The target is a DUF4164 family protein from unclassified Leptolyngbyaceae.

Target sequence: MTSPSSTHSDDRIDILIDQVGRLTEGITEFRLLMERSSAEFRADLAEFRTDMAELKTTVQRQAATAEHLVQTTDRLVRIVETLIQRQQAESIAD

Starting binder sequence: SSDKDAEKKAKLVQKMMKEILKEEEEVVKAVKKGDIPEVIKALEKLVEQIEDGIESLIKNGNHPAAIDLFKGVLDIFRSLLKRLKSL

The predicted pose of the binder on its target:
């Protein structure tokens, strides 16, 4: 049979069980949030690494084109200067 | 976005370098013919293309180092053009 004292103790145990349940739910929610945040960070890091590899490739291609341009410009200057020198020599000889 | 902006800036520089390379080929052809008026005309076109390209880089907010590179190339071709026109 239940007594006032026994009923009072049962009420306190039920409150404690409910508080533990709420705490467990809060811990579970916190773990899921941390796991989600970690997964998002790893996805962002992977995307960043992919973007950096693409940037590296682009920079290397531009550097190669620029090196080619410097070489062709230098050669062009030399052949035009030769043309000018020949023209000037022909004018003097006449 | 800033990534799209940086990609556009890089593409403009690459396009400009490729256009200069293409027009340099036309100047080489004129020089091989020994046709000084044709060399002058091809160089005038090249100078104008570089001038227009520099304006585009400035308007797009490209890095000053890229703009200075093309200004250096421009000065070289302006000097050659001036010498050719004085013949």
């Amino acid at each position: 049979m239940t007594s006032p004292s026994s009923t009072h103790s049962d009420d306190r145990i039920d409150i404690l069980i409910d508080q533990v349940g709420r705490l467990t739910e809060g811990i579970t929610e916190f773990r899921l949030l941390m796991e989600r945040s970690s997964a998002e960070f790893r996805a962002d890091l992977a995307e960043f690494r992919t973007d950096m590899a693409e940037l590296k490739t682009t920079v290397q291609r531009q550097a190669a084109t620029a090196e080619h341009l410097v070489q062709t410009t230098d050669r062009l200057v030399r052949i035009v200067e030769t043309l000018i020198q020949r023209q000037q020599a022909e004018s003097i000889a006449d | 976005s800033s990534d799209k902006d940086a990609e556009k800036k890089a593409k403009l520089v690459q396009k400009m370098m490729k256009e200069i390379l293409k027009e340099e080929e036309e100047v080489v052809k004129a020089v091989k013919k020994g046709d000084i008026p044709e060399v002058i005309k091809a160089l005038e076109k090249l100078v104008e293309q570089i001038e227009d390209g520099i304006e585009s880089l400035i308007k797009n907010g490209n890095h000053p180092a890229a703009i200075d590179l093309f200004k250096g190339v421009l000065d070289i071709f302006r000097s050659l053009l001036k010498r050719l026109k004085s013949l």

All structures and outcomes here are computed, and none has been checked by experiment.

Round 1 makes the binder mutations K11E, F77Y and L84P. K11 grazes target Q62, F77 rests against target T73 and L76, and L84 against target V80 and I84. The variant is predicted to lose much of its affinity, and no reliable complex emerges. Proline probably disrupts the binder's third helix, although the other mutations may contribute.

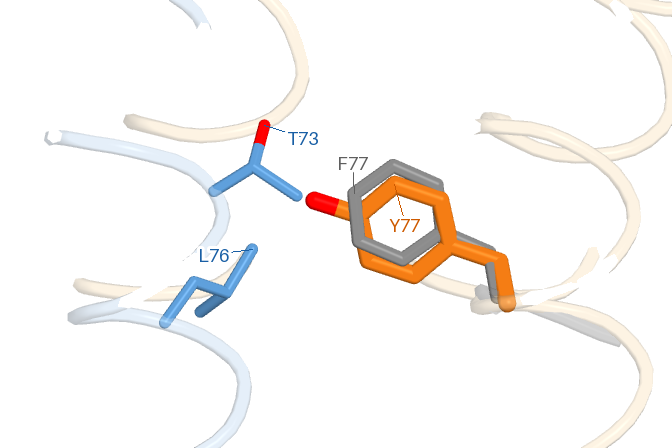
F77Y overlaid on the earlier pose near target T73 and L76, with the old side chain gray, the new one orange and target residues blue. In every panel, a dashed line is a polar contact in that particular model; the text follows the consensus of the predictions, so the two can differ.

Round 2 combines Q14E, M17F and E24R, all in the first helix. Q14 hydrogen-bonds to target T65, M17 lies against target T65, A66 and L69, and E24 hydrogen-bonds to target T72 and T73 while touching L76. Together they weaken predicted binding and leave the pose uncertain. Added bulk or altered charge could be responsible.

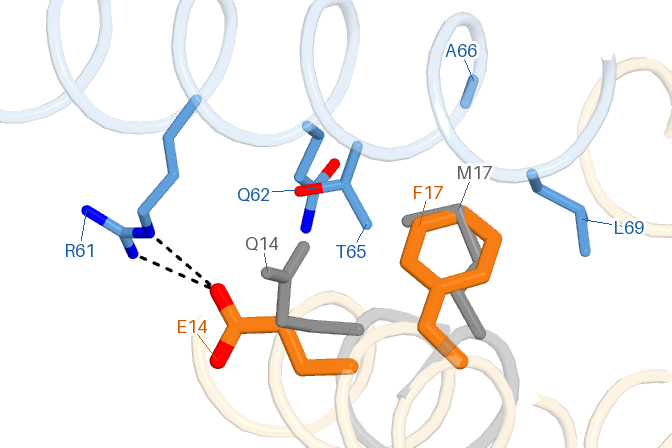
M17F and Q14E beside target Q62, T65, A66 and L69.

Round 3 tries D3E, Q14L and L84E. D3 has no stable contact, Q14 bonds to target T65, and L84 covers target V80 and I84. The mutations render the binder far less potent in the prediction, with no dependable pose. A charge facing that nonpolar pair is a plausible cause.

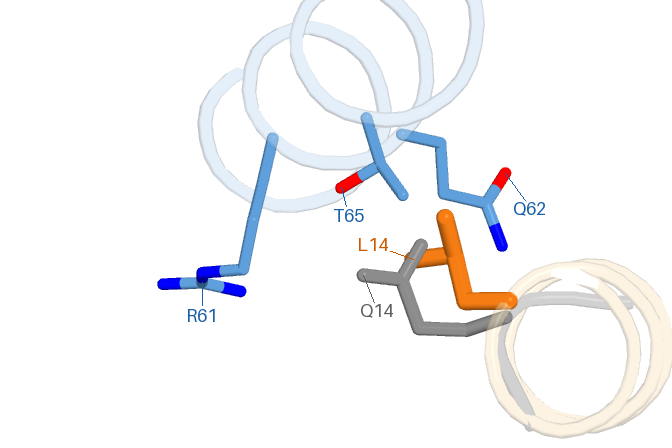
Q14L overlaid on the earlier pose near target R61, Q62 and T65.

Round 4 introduces K18Q and L69F, at binder positions that have no steady contact with the target. This variant is expected to gain affinity and becomes the running best. F69 reaches target A66, L69 and V70, while Q18 only brushes T65. Binder I76 also meets target T73, though E24 no longer nestles against it. The larger ring probably fills space that leucine left empty, but its effect is not separated from that of K18Q.

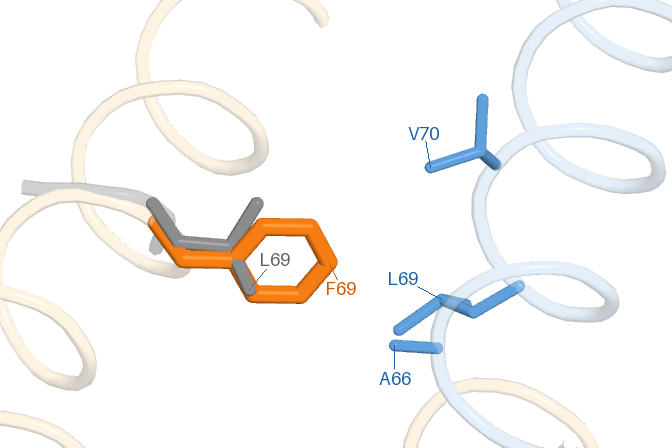
Binder L69F beside target A66, L69 and V70.

Round 5 tests L80S alone, replacing a leucine that sits against target V77 and V80. This substitution greatly weakens modelled binding, and the complex is no longer placed with confidence. Serine is presumably too small and polar to cover the valines.

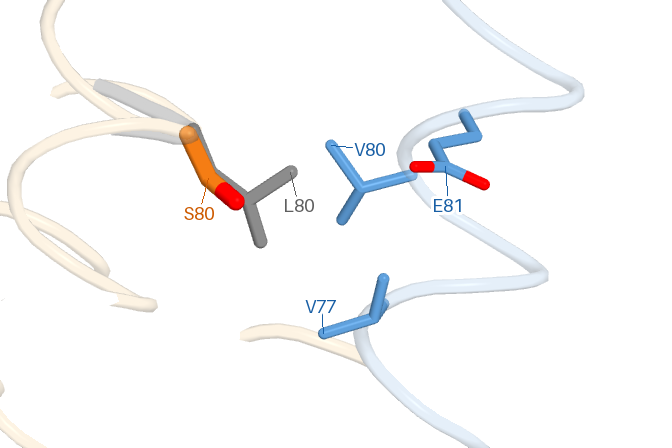
L80S overlaid on the earlier pose near target V77, V80 and E81.

Round 6 brings together Q14Y, G34A and L80F. Q14 bonds to target T65, the loop residue G34 skims target L83, and L80 contacts target V77 and V80. They render the binder much less potent by prediction, and no trustworthy pose results. An aromatic ring may crowd the leucine's site, but the tyrosine or the loss of a flexible glycine could also matter.

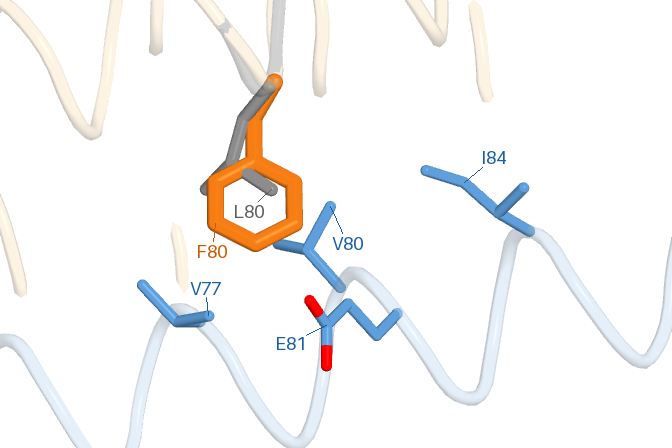
L80F overlaid on the earlier pose near target V77, V80 and I84.

Round 7 makes L21N, E24W and G34L. L21 lies against target H68, L69 and T72, E24 engages target T72, T73 and L76, and G34 is at the edge of target L83. The variant is predicted to lose affinity sharply, with its placement unresolved. Lost nonpolar contact, a bulky tryptophan and a strained loop are all possible causes.

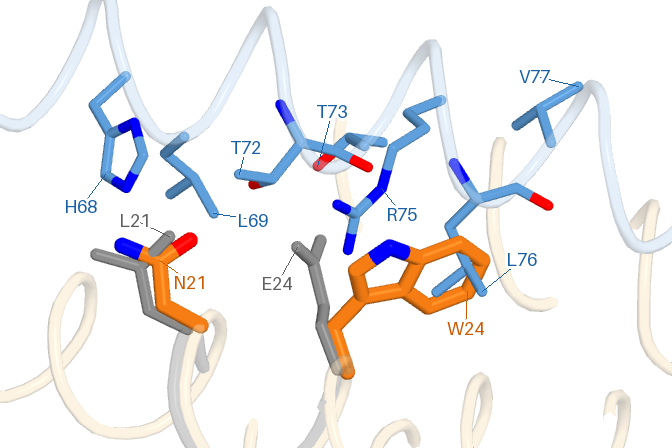
E24W and L21N overlaid on the earlier pose near target H68, L69, T72 and L76.

Round 8 tests E24N alone. The glutamate hydrogen-bonds to target T72 and T73 and leans on T72 and L76. The mutation weakens computed binding. N24 keeps the hydrogen bonds and the L76 contact but no longer lies snugly against T72. Binder D3 also moves away from the like-charged target D51, without rescuing the result. Side-chain reach at position 24 seems to matter beyond hydrogen bonding.

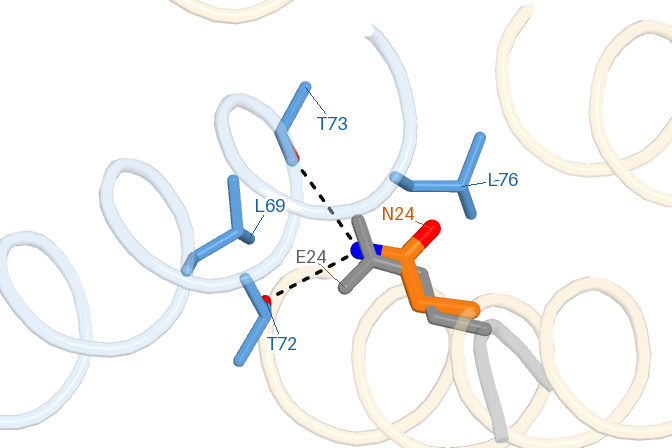
E24N beside target T72, T73 and L76.

Round 9 combines V31W, F69I and L87G. V31 touches target I79 and L83, F69 touches target A66, L69 and V70, and L87 touches target I84, Q87 and Q88. These render the binder far less potent in the model, which finds no convincing pose. Tryptophan may overfill its site while the smaller residues give up contact elsewhere.

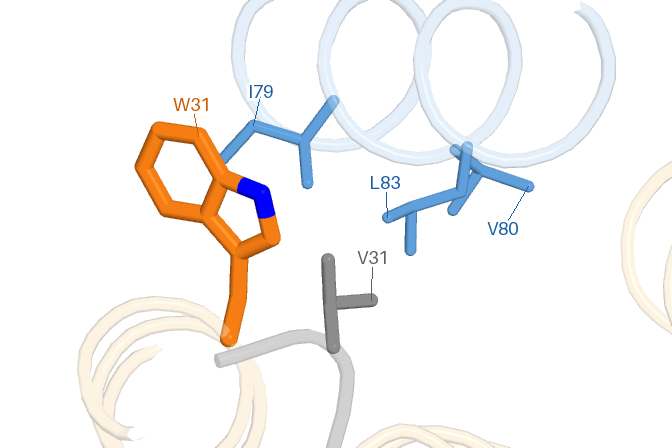
V31W beside target I79, V80 and L83.

Round 10 makes I36A in the second helix, where isoleucine meets target L83 and Q87. The variant is expected to lose affinity. A36 only just reaches Q87, and binder V28 and V31 lose their contacts with target I79 and L83, respectively. The isoleucine apparently helps seat this whole end of the interface.

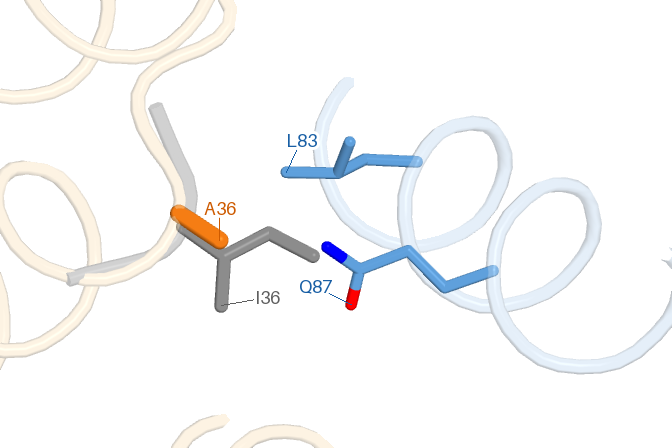
I36A beside target L83 and Q87.

Round 11 tests L84F, at the leucine facing target V80 and I84. This single mutation severely weakens predicted binding and leaves no reliable pose. Phenylalanine is also nonpolar, so the problem is probably size or shape. Together with the proline and glutamate variants, this suggests a site closely fitted to leucine.

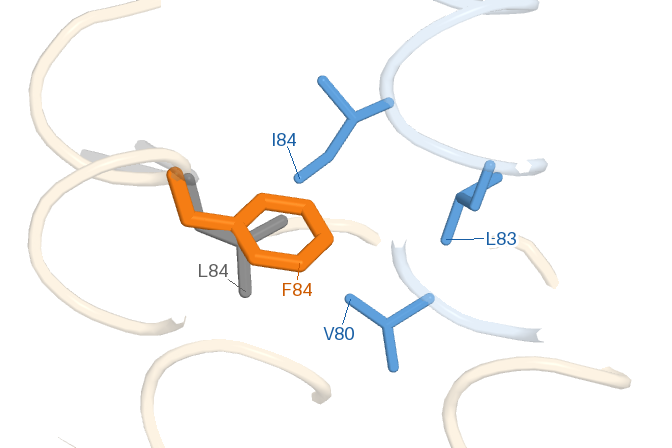
L84F beside target V80, L83 and I84.

Round 12 pairs F70Y with L87Y. F70 makes glancing contact with target L69, and L87 rests on target I84, Q87 and Q88. The pair renders the binder much less potent as modelled, and the pose becomes uncertain. A hydroxyl at position 70 might disturb the binder's core, or the ring at 87 might fit poorly.

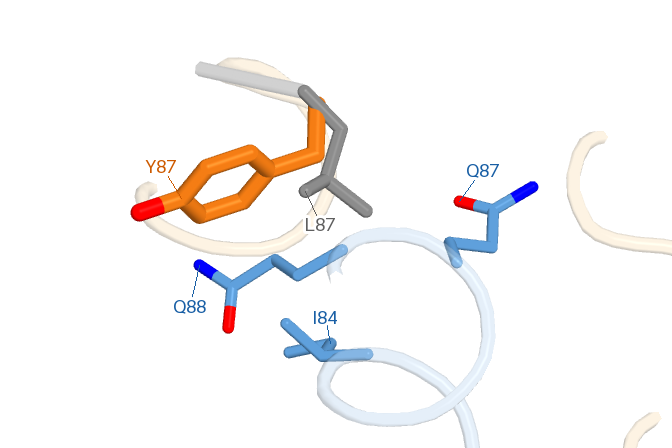
L87Y beside target I84, Q87 and Q88.

Round 13 tests D3I. In the running best, this aspartate lies near the similarly negative target D51. The variant is predicted to gain affinity and is carried forward. I3 settles against target F48, D51, M52 and L55. Binder K4 forms a salt bridge with D51, A6 meets L55 and E7 hydrogen-bonds to T58, although the backbone of A10 loses its bond to target Q62. Exchanging a repelling charge for a nonpolar side chain probably lets the start of the helix lie against the target.

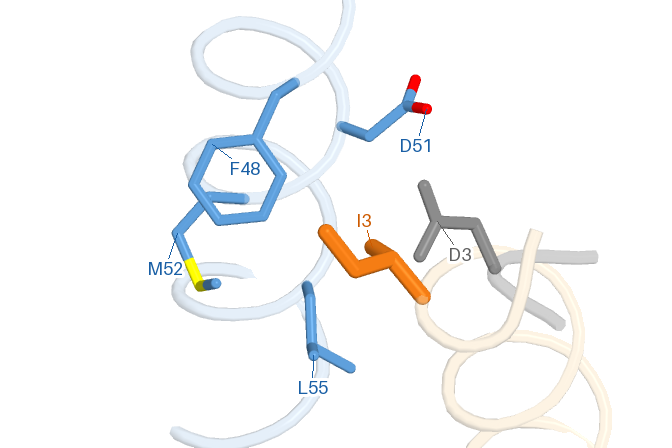
D3I, with the old binder overlaid on the new pose, beside target F48, D51, M52 and L55.

Round 14 combines A6L and E7K. A6 touches target L55, and E7 hydrogen-bonds to target T58. These mutations leave predicted binding about as it is, so neither is kept. L6 still meets L55, K7 forms salt bridges with target D51 and E54, and A10 regains its bond to Q62. Exposed salt bridges often contribute little, and these may merely offset the lost T58 contact.

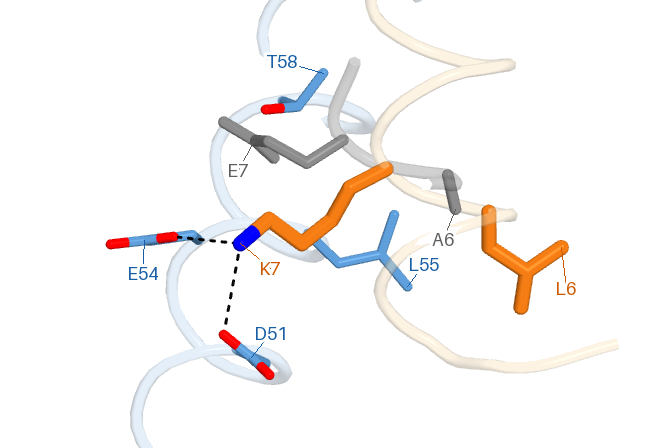
E7K and A6L beside target D51, E54, L55 and T58.

Round 15 makes E7I, V13F and Q14I. E7 bonds to target T58, V13 touches target Q62, and Q14 lies against target R61 and T65, hydrogen-bonding to the latter. The mutations render the binder more potent in the prediction, giving a new running best. I7 lies along target E54 and L55, F13 against Q62, and I14 against R61 and Q62. Binder K4 and K11 gain salt bridges with target E47 and E54, respectively. Nonpolar contact, including with the carbon stems of polar residues, seems to outweigh the lost hydrogen bonds, though no one mutation can be credited.

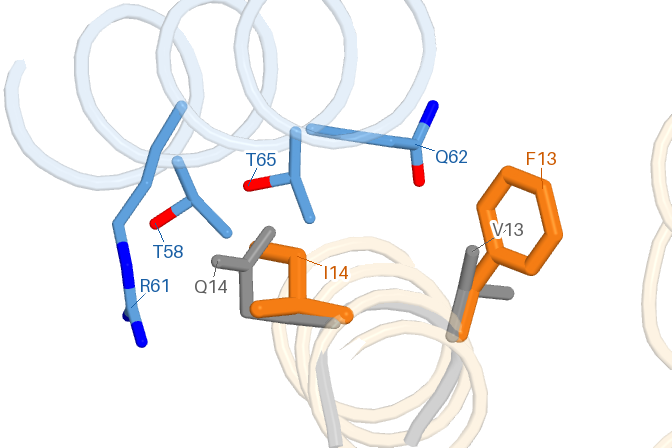
Q14I and V13F beside target R61, Q62 and T65.

Round 16 tests E24M, replacing the glutamate that bonds to target T72 and T73 and touches L76. The variant is expected to keep roughly the affinity of the running best and is not adopted. M24 gives up the hydrogen bonds but contacts target L69, T72, T73 and L76. As the asparagine result suggested, a long, flexible side chain that fits here may count for more than the bonds themselves.

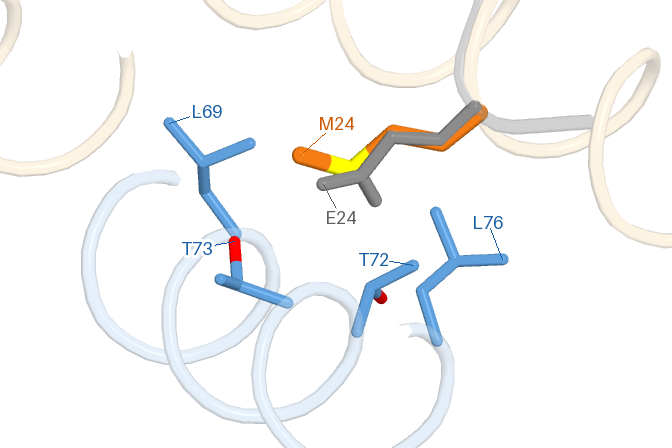
E24M beside target L69, T72, T73 and L76.

Round 17 combines L21E, E24P and L80M. L21 covers target H68, L69 and T72, E24 bonds to target T72 and T73, and L80 meets target V77 and V80. The combination weakens modelled binding. M80 retains the leucine's contacts, but P24 loses the hydrogen bonds, and E21 bonds to H68 while abandoning L69 and T72. Binder I20 also loses target L69, while E25 gains a salt bridge with target R75. Uncovering L69 and putting proline in a helix are the likely costs.

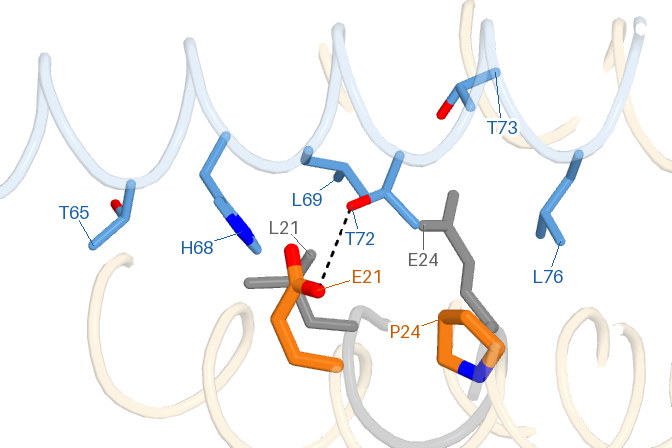
E24P and L21E beside target H68, L69, T72 and L76.

Round 18 makes I20V, L21I and V28A. I20 touches target L69, L21 touches target H68, L69 and T72, and V28 touches target I79. These render the binder neither clearly more nor less potent by prediction, and are not kept. V20 and I21 still cover L69, though I21 loses T72 and A28 only grazes L76 and I79. Conservative changes seem tolerable here, perhaps because the nonpolar cover largely survives.

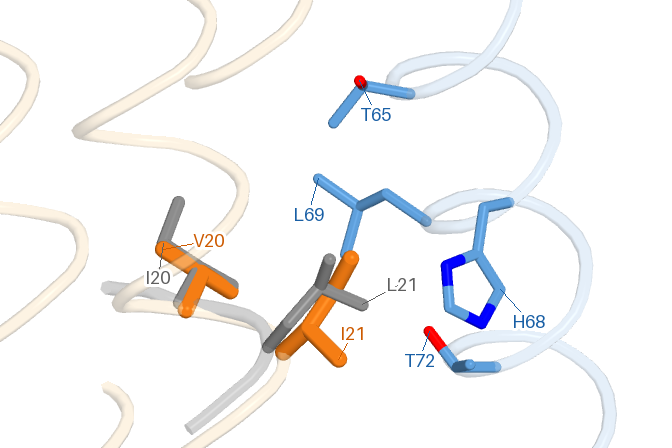
L21I and I20V beside target H68, L69 and T72.

Round 19 pairs V28Y with I76V. V28 contacts target I79, and I76 contacts target T73. The variant is predicted to keep about the same affinity, so the running best stands. Y28 still meets I79, while V76 only brushes target T73 and V77. Since variants carrying alanine or tyrosine fare alike, position 28 probably has room to spare.

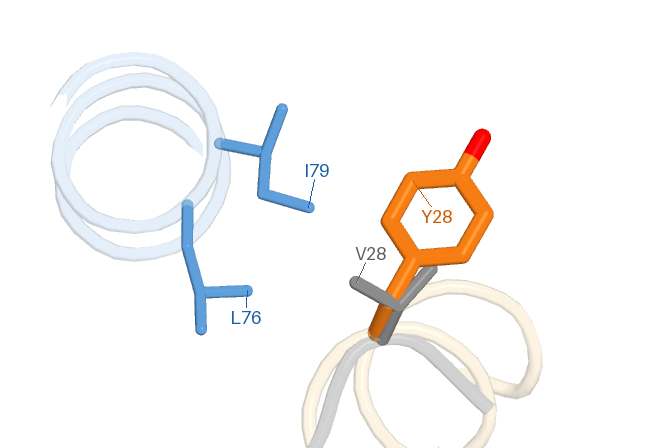
V28Y beside target L76 and I79.

The best design overall comes from round 15 and carries D3I, E7I, V13F, Q14I, K18Q and L69F. It is predicted to bind far better than the starting design, with a confidently modelled interface.

Final binder sequence: SSIKDAIKKAKLFIKMMQEILKEEEEVVKAVKKGDIPEVIKALEKLVEQIEDGIESLIKNGNHPAAIDFFKGVLDIFRSLLKRLKSL

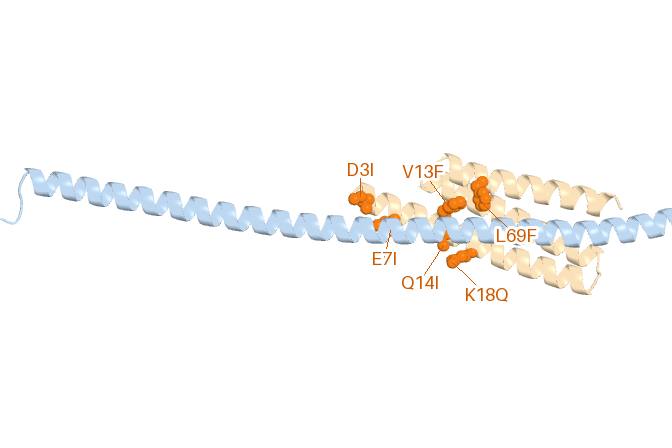
The whole final complex, with the target pale blue, the binder pale orange and side chains that differ from the start as orange spheres.

The predictions favor a binder that covers a long stripe of helical target surface, from E47 to Q88, with mostly nonpolar side chains. At one end, they favor isoleucine at binder position 3 against target F48, M52 and L55, with lysines 4 and 11 pairing with the neighboring acids. Binder I7, F13 and I14 are favored as a group along target E54 to Q62. In the middle, binder M17, I20, L21 and F69 surround target L69, and position 24 suits glutamate or methionine, both long enough to lie against target T72 and L76. Binder F77 adds cover over target T73 and L76.

The other end appears least forgiving. There the predictions favor leucines at binder positions 80 and 84 against target V77, V80 and I84, supported by I36 and L87, whereas position 28 tolerates varied sizes. They argue against an acid at position 3 beside target D51, short side chains at 24, 36 or 80, and an aromatic ring at 84. On less direct evidence, they also disfavor proline within the helices, charges facing nonpolar patches, and replacing the loop glycine at 34.